# Side-chain swaps in a minibinder for an AlpA family regulator

The target is an AlpA family transcriptional regulator from Microvirga, or possibly one domain of it.

Target sequence: MSRREAHPTPVTYARFEIRPRRFLRREDAAFYIDVSPTKFDQMVADGRMPKPCRIDGCVRWDIRKLDMAADLISDPEEATNGREIEI

Starting minibinder: GEVEILMSSVDVIEALRRFARAAGVRLRVPMAPGRTRMRISANGVRYASLRSDRWTDFPLPAPPRVEVNDPADAPDPDNRRYTVILPAAQ

Backbone model:
């Protein structure tokens, strides 16, 4: 293979699209939270995760609501630390 | 300059896999769940979870080009698409 005539290295390009998703299907929402899909279903049922929305028959989770729910689980004091009520 | 993309860790992992494929490397990288800020610049890619100031660097051998593909059809910034073009490893 290392024969005569060094060719200029051909430049090849990778091309791909990054599309940030706002709505995730169940499997991706579970992965996003880092639990199994079965565990994710349980957390939705008990209110630790948001209910899905329906988009033309598709069931999707809003990532903004997933973030809010995850924040409450990971740091419950954060929900109260920035929130004080004076009477 | 620098392009910042806020997206799920799922989307960041997919993007990092494509960067790694283009660079011809295999890496283990830290990834927290939740939203992740990805910054793409001439120096490569770095990312941090939304509430962290700890950036993880993913250097690239050459600067990527990044184009926004659909700003006029999506007034919501969360609906933007980004086309990444970078030299691939031989």
């Amino acid at each position: 293979m290392s024969r005569r005539e060094a060719h200029p290295t051909p430049v090849t390009y990778a091309r791909f699209e990054i599309r940030p998703r706002r709505f995730l299907r169940r499997e991706d929402a579970a992965f996003y939270i880092d639990v199994s899909p079965t565990k994710f279903d349980q957390m939705v049922a008990d209110g630790r995760m948001p209910k899905p929305c329906r988009i033309d028959g598709c069931v999707r989770w809003d990532i903004r609501k997933l973030d809010m729910a995850a924040d409450l689980i990971s740091d419950p004091e954060e929900a109260t630390n920035g929130r004080e009520i004076e009477i | 300059g620098e392009v910042e993309i806020l997206m799920s860790s799922v989307d960041v992992i997919e993007a990092l896999r494509r960067f790694a494929r283009a660079a011809g490397v295999r890496l283990r990288v830290p990834m927290a769940p939740g939203r992740t800020r990805m910054r793409i610049s001439a120096n490569g890619v770095r990312y941090a979870s939304l509430r962290s100031d700890r950036w993880t660097d993913f250097p690239l051998p050459a600067p990527p080009r990044v184009e926004v593909n659909d700003p006029a059809d999506a007034p919501d910034p969360d609906n933007r698409r980004y086309t990444v073009i970078l030299p691939a490893a031989q």

Every structure and outcome here is a prediction, and none comes from a binding measurement.

1. What does the binder swap L27→R do to the starting design? Result: Predicted affinity is higher, and this candidate becomes the incumbent. L27, in the second strand, has no stable contact with the target, whereas R27 forms a backbone-to-backbone hydrogen bond with target I87. Binder Q90 loses its hydrogen bond to target P10. The new bond does not use the arginine side chain, so the benefit may come indirectly, from better seating of the strand.

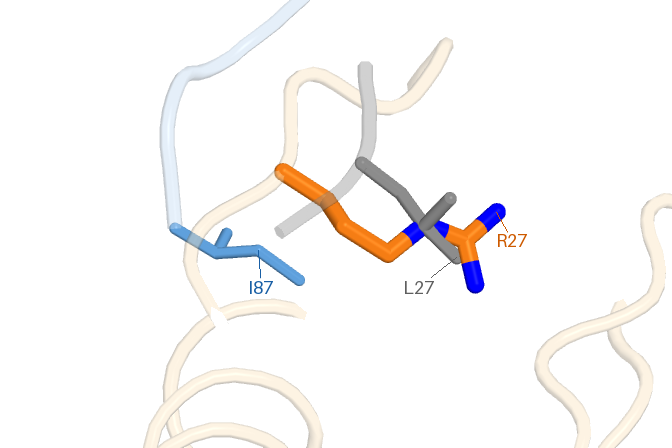
L27→R beside target I87, with the old side chain in gray, the new one in orange and target residues in blue. Here and below, any dashes link polar atoms that lie close in one sampled model; some don't hold up in repeat predictions, and the text doesn't count them.

2. How does R17→D, in the binder's first helix, compare with the incumbent? Result: It ranks lower and is dropped. R17 lies against target I87, but D17 keeps no lasting contact. Binder I13 and A20 also come away from target I85 and I87, respectively. Arginine's long stem can cover a hydrophobic side chain, which the short, charged aspartate probably cannot do.

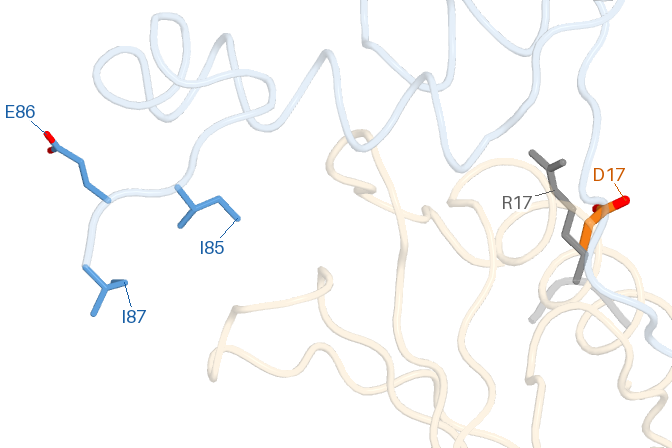
R17→D with target I85, E86 and I87.

3. What follows from R35→T in the binder's third strand? Result: The swap is predicted to be strongly deleterious, and the incumbent stays. R35 rests on target Y32 and I63 and forms a salt bridge with D67, despite the nearby positive charge of R64. With threonine, the binder cannot be placed reliably on the target. The likely cause is that threonine has neither the reach nor the charge to replace arginine.

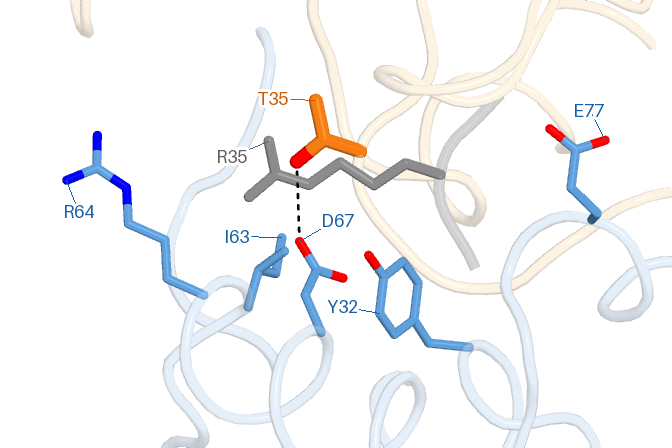
R35→T with target Y32, I63, R64, D67 and E77.

4. What is the effect of shortening a side chain in the first helix with I13→V? Result: Predicted affinity is much higher, making this the new incumbent. Valine touches target F31 and I85, just as isoleucine does. Around it, binder L16 now reaches target I87, and binder M31 reaches target F31 and I85, although the salt bridge from binder R28 to target E84 is lost. One less methyl group may let the neighboring hydrophobic side chains settle closer.

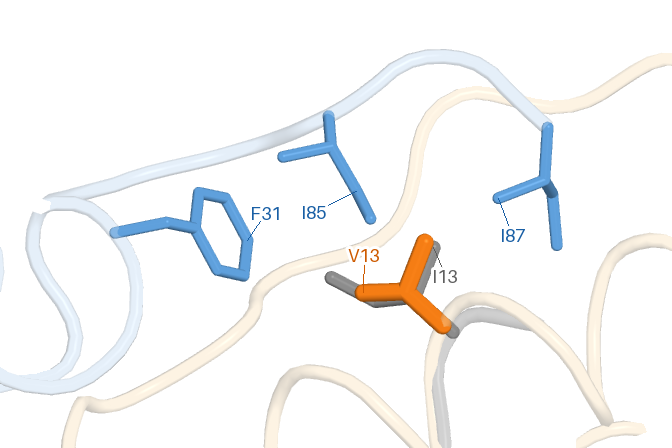
I13→V with target F31, I85 and I87.

5. How does the binder fare with L16→P + Y82→V? Result: The candidate ranks far lower and is discarded. In the incumbent, L16 covers target I87, while Y82 pairs its backbone with target I18 and leans on P20. The candidate yields no trustworthy binding arrangement. Proline could disrupt the first helix and valine removes an aromatic ring, but their effects cannot be separated here.

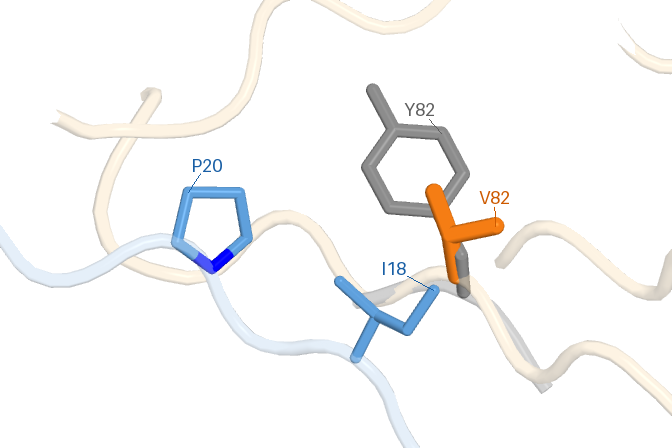
Y82→V with target I18 and P20, the candidate overlaid on the earlier design's pose.

6. What happens with V13→Y + R51→S? Result: The pair is predicted to destabilize the complex severely and is not kept. Unlike valine, Y13 holds no steady contact with target F31 or I85, and binder L16, R17 and R27 all lose target I87. Binder R51 only grazes target E77, so serine has little to give up. Crowding by tyrosine would fit the earlier preference for valine over isoleucine, though the loop swap may contribute.

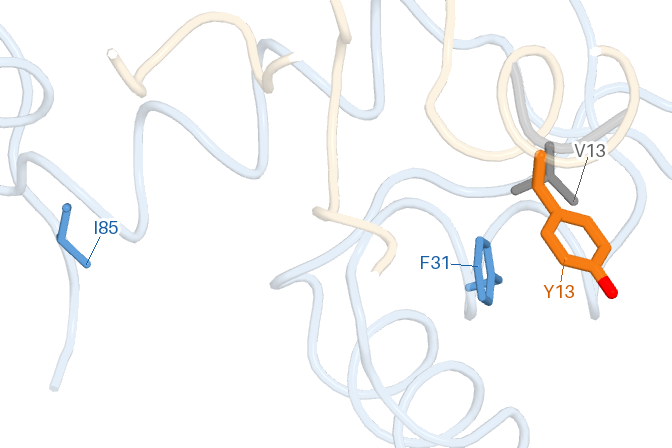
V13→Y with target F31 and I85.

7. What comes of exchanging one positive loop residue for another with R80→K? Result: The swap is predicted to be neutral, so the incumbent remains. Both side chains merely brush target I18, R19 and P20. Binder Q90 regains its hydrogen bond to target P10, with no evident benefit. A conservative change at the rim of the interface plausibly has little to alter.

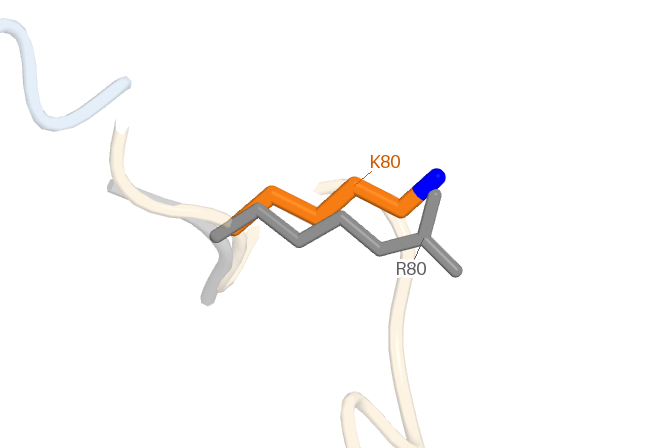
R80→K, with no target residue near enough to be drawn.

8. How does an aromatic ring in the binder's first strand, I5→F, affect the ranking? Result: The candidate ranks far lower and is set aside. I5 only skims target I18 and P20, while F5 makes fuller contact with I18. However, binder Y82 loses target P20, and binder M31 loses target F31. The ring seems to gain its own contact by disturbing more useful packing.

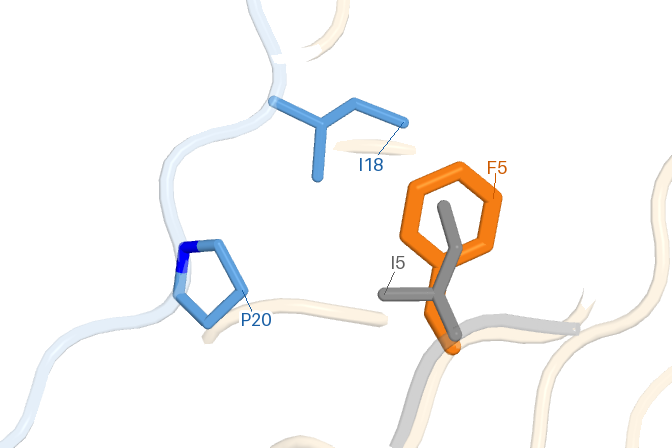
I5→F with target I18 and P20.

9. And what does I5→Y do at the same position? Result: Predicted affinity is again much lower, and isoleucine stays. Y5 presses on both target I18 and P20, yet binder Y82 once more loses P20. Binder R81 also leaves target R19, and the salt bridge between binder D78 and target R64 breaks. Both aromatic swaps cost the same Y82 contact, which suggests there is too little room here for another ring.

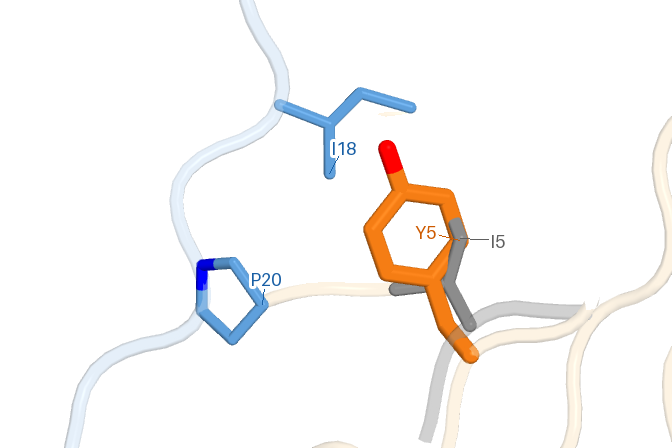
I5→Y with target I18 and P20.

10. What is the outcome of S8→P + P30→K, in the first and second strands? Result: Together they are predicted to be highly deleterious and are rejected. P8 retains serine's contact with target Y32 and adds I63, while K30 gives up proline's faint touch on target R83 and E84. Binder V10, D11 and V13 lose their packing on target Y32, P20 and F31, respectively. Adding or removing a proline changes backbone freedom, so either swap could have unsettled the helix.

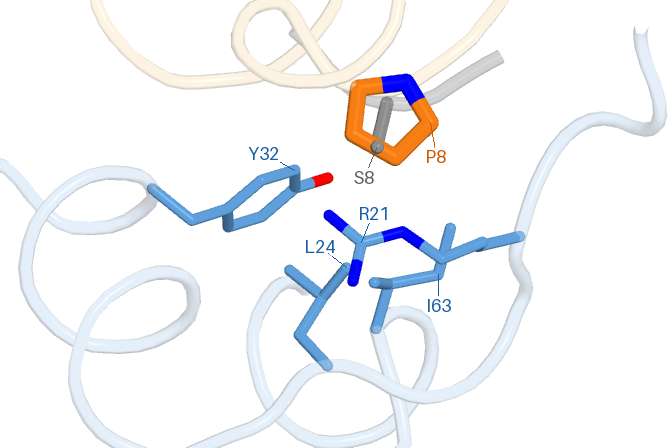
S8→P with target R21, L24, Y32 and I63.

11. What does reversing a charge in the second strand with R28→E do? Result: It is predicted to destabilize the complex greatly, leaving the incumbent in place. R28 lies along target E86, whereas E28 finds no stable partner. Binder L16 and R17 also lose target I87. With both E84 and E86 on this stretch of the target, repulsion of the new glutamate is a reasonable explanation.

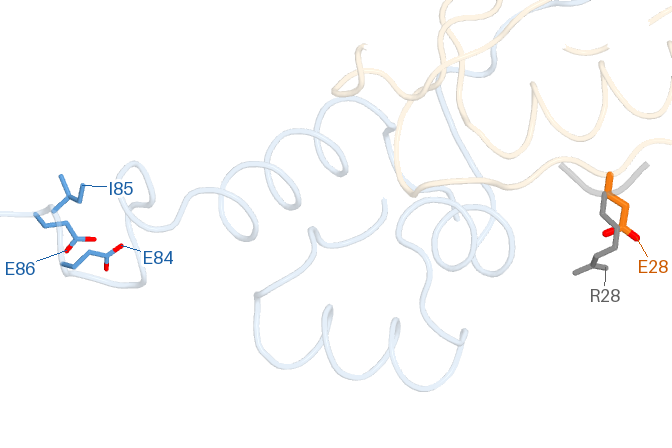
R28→E with target E84, I85 and E86.

12. How does D11→Y in the first helix turn out? Result: It ranks far below the incumbent and is not adopted. D11 touches target P20 and engages R21 through both a salt bridge and a hydrogen bond to its backbone. With tyrosine, no dependable pose emerges. A bulky, uncharged ring probably cannot stand in for a compact carboxylate at this site.

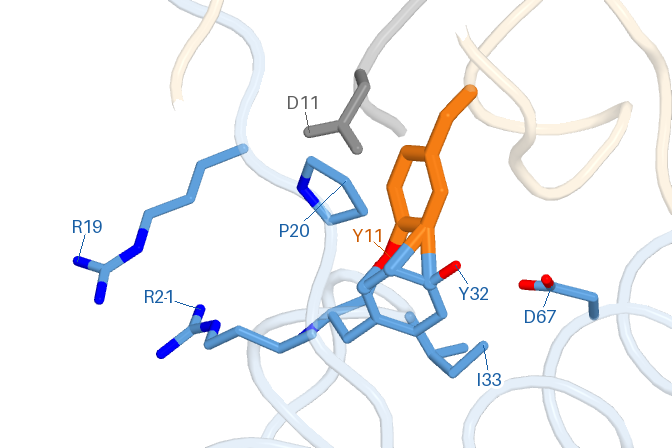
D11→Y with target R19, P20, R21, Y32, I33 and D67.

13. What do Y82→R + I85→A do in the binder's last strand? Result: Predicted affinity is far lower, and neither swap is carried forward. In the incumbent, Y82 engages target I18 and P20, and binder I85 rests on target Y13 and R15. Neither replacement keeps a steady contact, and the binder shifts on the target. Stripping two large, mostly nonpolar side chains from this strand may loosen it, but the share due to each is unknown.

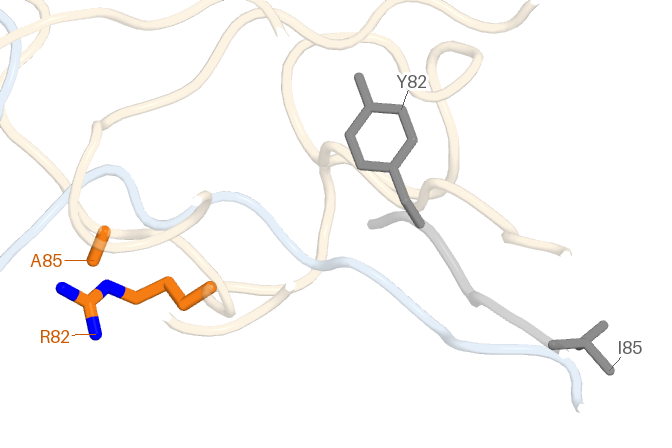
Y82→R + I85→A, with the old binder overlaid on the new pose and no target residue near enough to be drawn.

14. How do the loop swaps A32→P + A88→V compare with the incumbent? Result: The pair is predicted to be beneficial and becomes the new incumbent. V88 keeps alanine's backbone hydrogen bond and packing with target T12 and extends to Y13 and A14. P32, like alanine, barely meets target T80 and R83. Binder R28 recovers its salt bridge with target E84, while binder R81 loses its bridge with target E17. Valine's wider coverage or a stiffer proline loop could each help, and neither is tested alone.

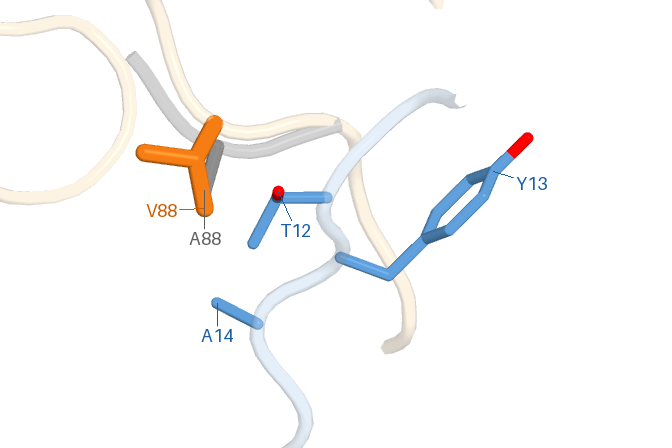
A88→V with target T12, Y13 and A14.

15. What happens when the next loop residue changes, P33→I? Result: The candidate ranks about level with the incumbent, which is retained. Either side chain sits against target D34. The salt bridge from binder R81 to target E17 returns, while binder M31 loses a hydrogen bond to target R83. These changes may offset each other, and the position does not appear to require proline.

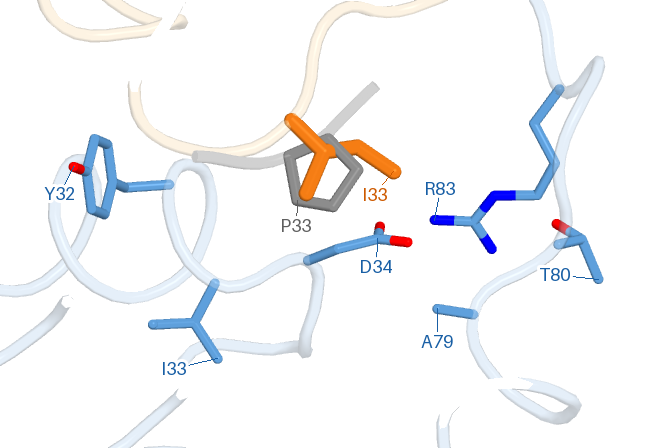
P33→I with target Y32, I33, D34, A79, T80 and R83.

16. What is the effect of V29→Y + P32→A? Result: The combination is predicted to be strongly deleterious and is dropped. Binder V29, in the second strand, packs against target I85 and I87. Tyrosine keeps the backbone hydrogen bond to I85 but packs only on I87, while A32 settles against target T80. Binder A20 loses target I87, and binder M31 loses target F31. Since earlier incumbents tolerate alanine at 32, tyrosine's bulk is the likelier cause, though this is not isolated.

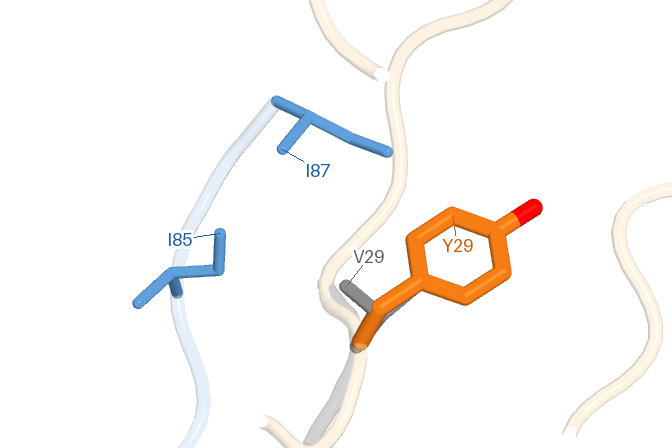
V29→Y with target I85 and I87.

17. How does Y82→I fare on its own? Result: Predicted affinity is much lower, so tyrosine stays. I82 preserves the backbone hydrogen bond with target I18 but no longer covers P20. Farther off, binder P33 loses target D34, and binder G34 loses its backbone bond with target Y32. This single swap shows that the side chain at 82 matters to the prediction, probably because a broad ring stacks well on proline.

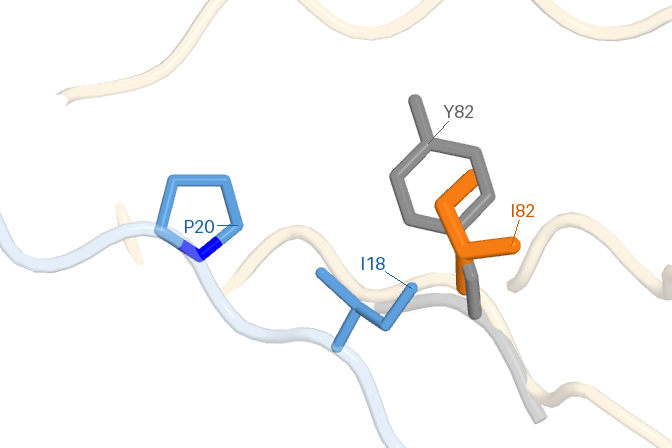
Y82→I with target I18 and P20.

18. What does L86→V do farther along the same strand? Result: It is predicted to be neutral, and the incumbent is unchanged. V86 maintains the backbone hydrogen bond with target A14 and the packing on F16, while giving up leucine's packing on A14. Valine suits strands and remains hydrophobic, which may be enough here.

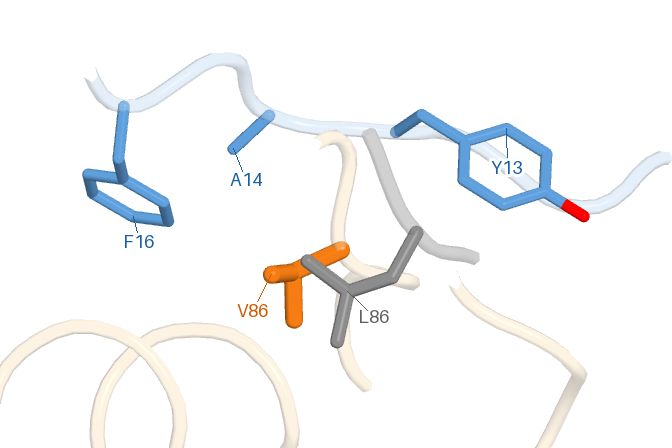
L86→V with target Y13, A14 and F16.

The best design overall is candidate 14, carrying I13→V + L27→R + A32→P + A88→V. It ranks far higher than the starting design, and its interface is predicted with confidence.

Final sequence: GEVEILMSSVDVVEALRRFARAAGVRRRVPMPPGRTRMRISANGVRYASLRSDRWTDFPLPAPPRVEVNDPADAPDPDNRRYTVILPVAQ

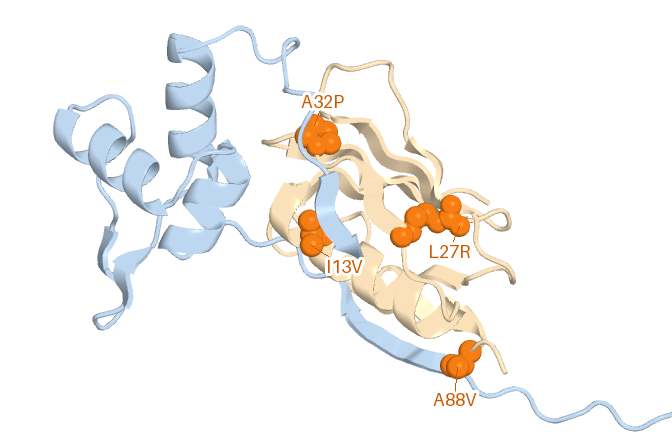
The whole final complex, with the target in pale blue, the binder in pale orange and side chains that differ from the start as orange spheres.

The predictions favor a binder that pairs backbones with two stretches of this target. Binder residues 82, 84, 86 and 88 run along target I18, F16, A14 and T12, while binder 27, 29 and 31 run along target I87, I85 and R83. On the first stretch, the preferred side chains are tyrosine at 82 over target P20, leucine or valine at 86 and, as part of a paired swap, valine at 88. Around target F31, I85 and I87, they are compact valines at binder 13 and 29, supported by L16, M31 and the long stem of R17.

The favored charges complement the target: binder D11 for target R21, binder R35 for target D67, and binder R28 for target E84 and E86. Arginine is also preferred to leucine at 27, while binder 33 and 80 tolerate the swaps tried.

The predictions argue against aromatic rings at binder 5 and 11, acidic residues at 17 and 28, a short side chain at 35 and loss of the ring at 82. Less certainly, because they appear only in paired swaps, tyrosine at 13 or 29 and proline at 8 or 16 are also best avoided.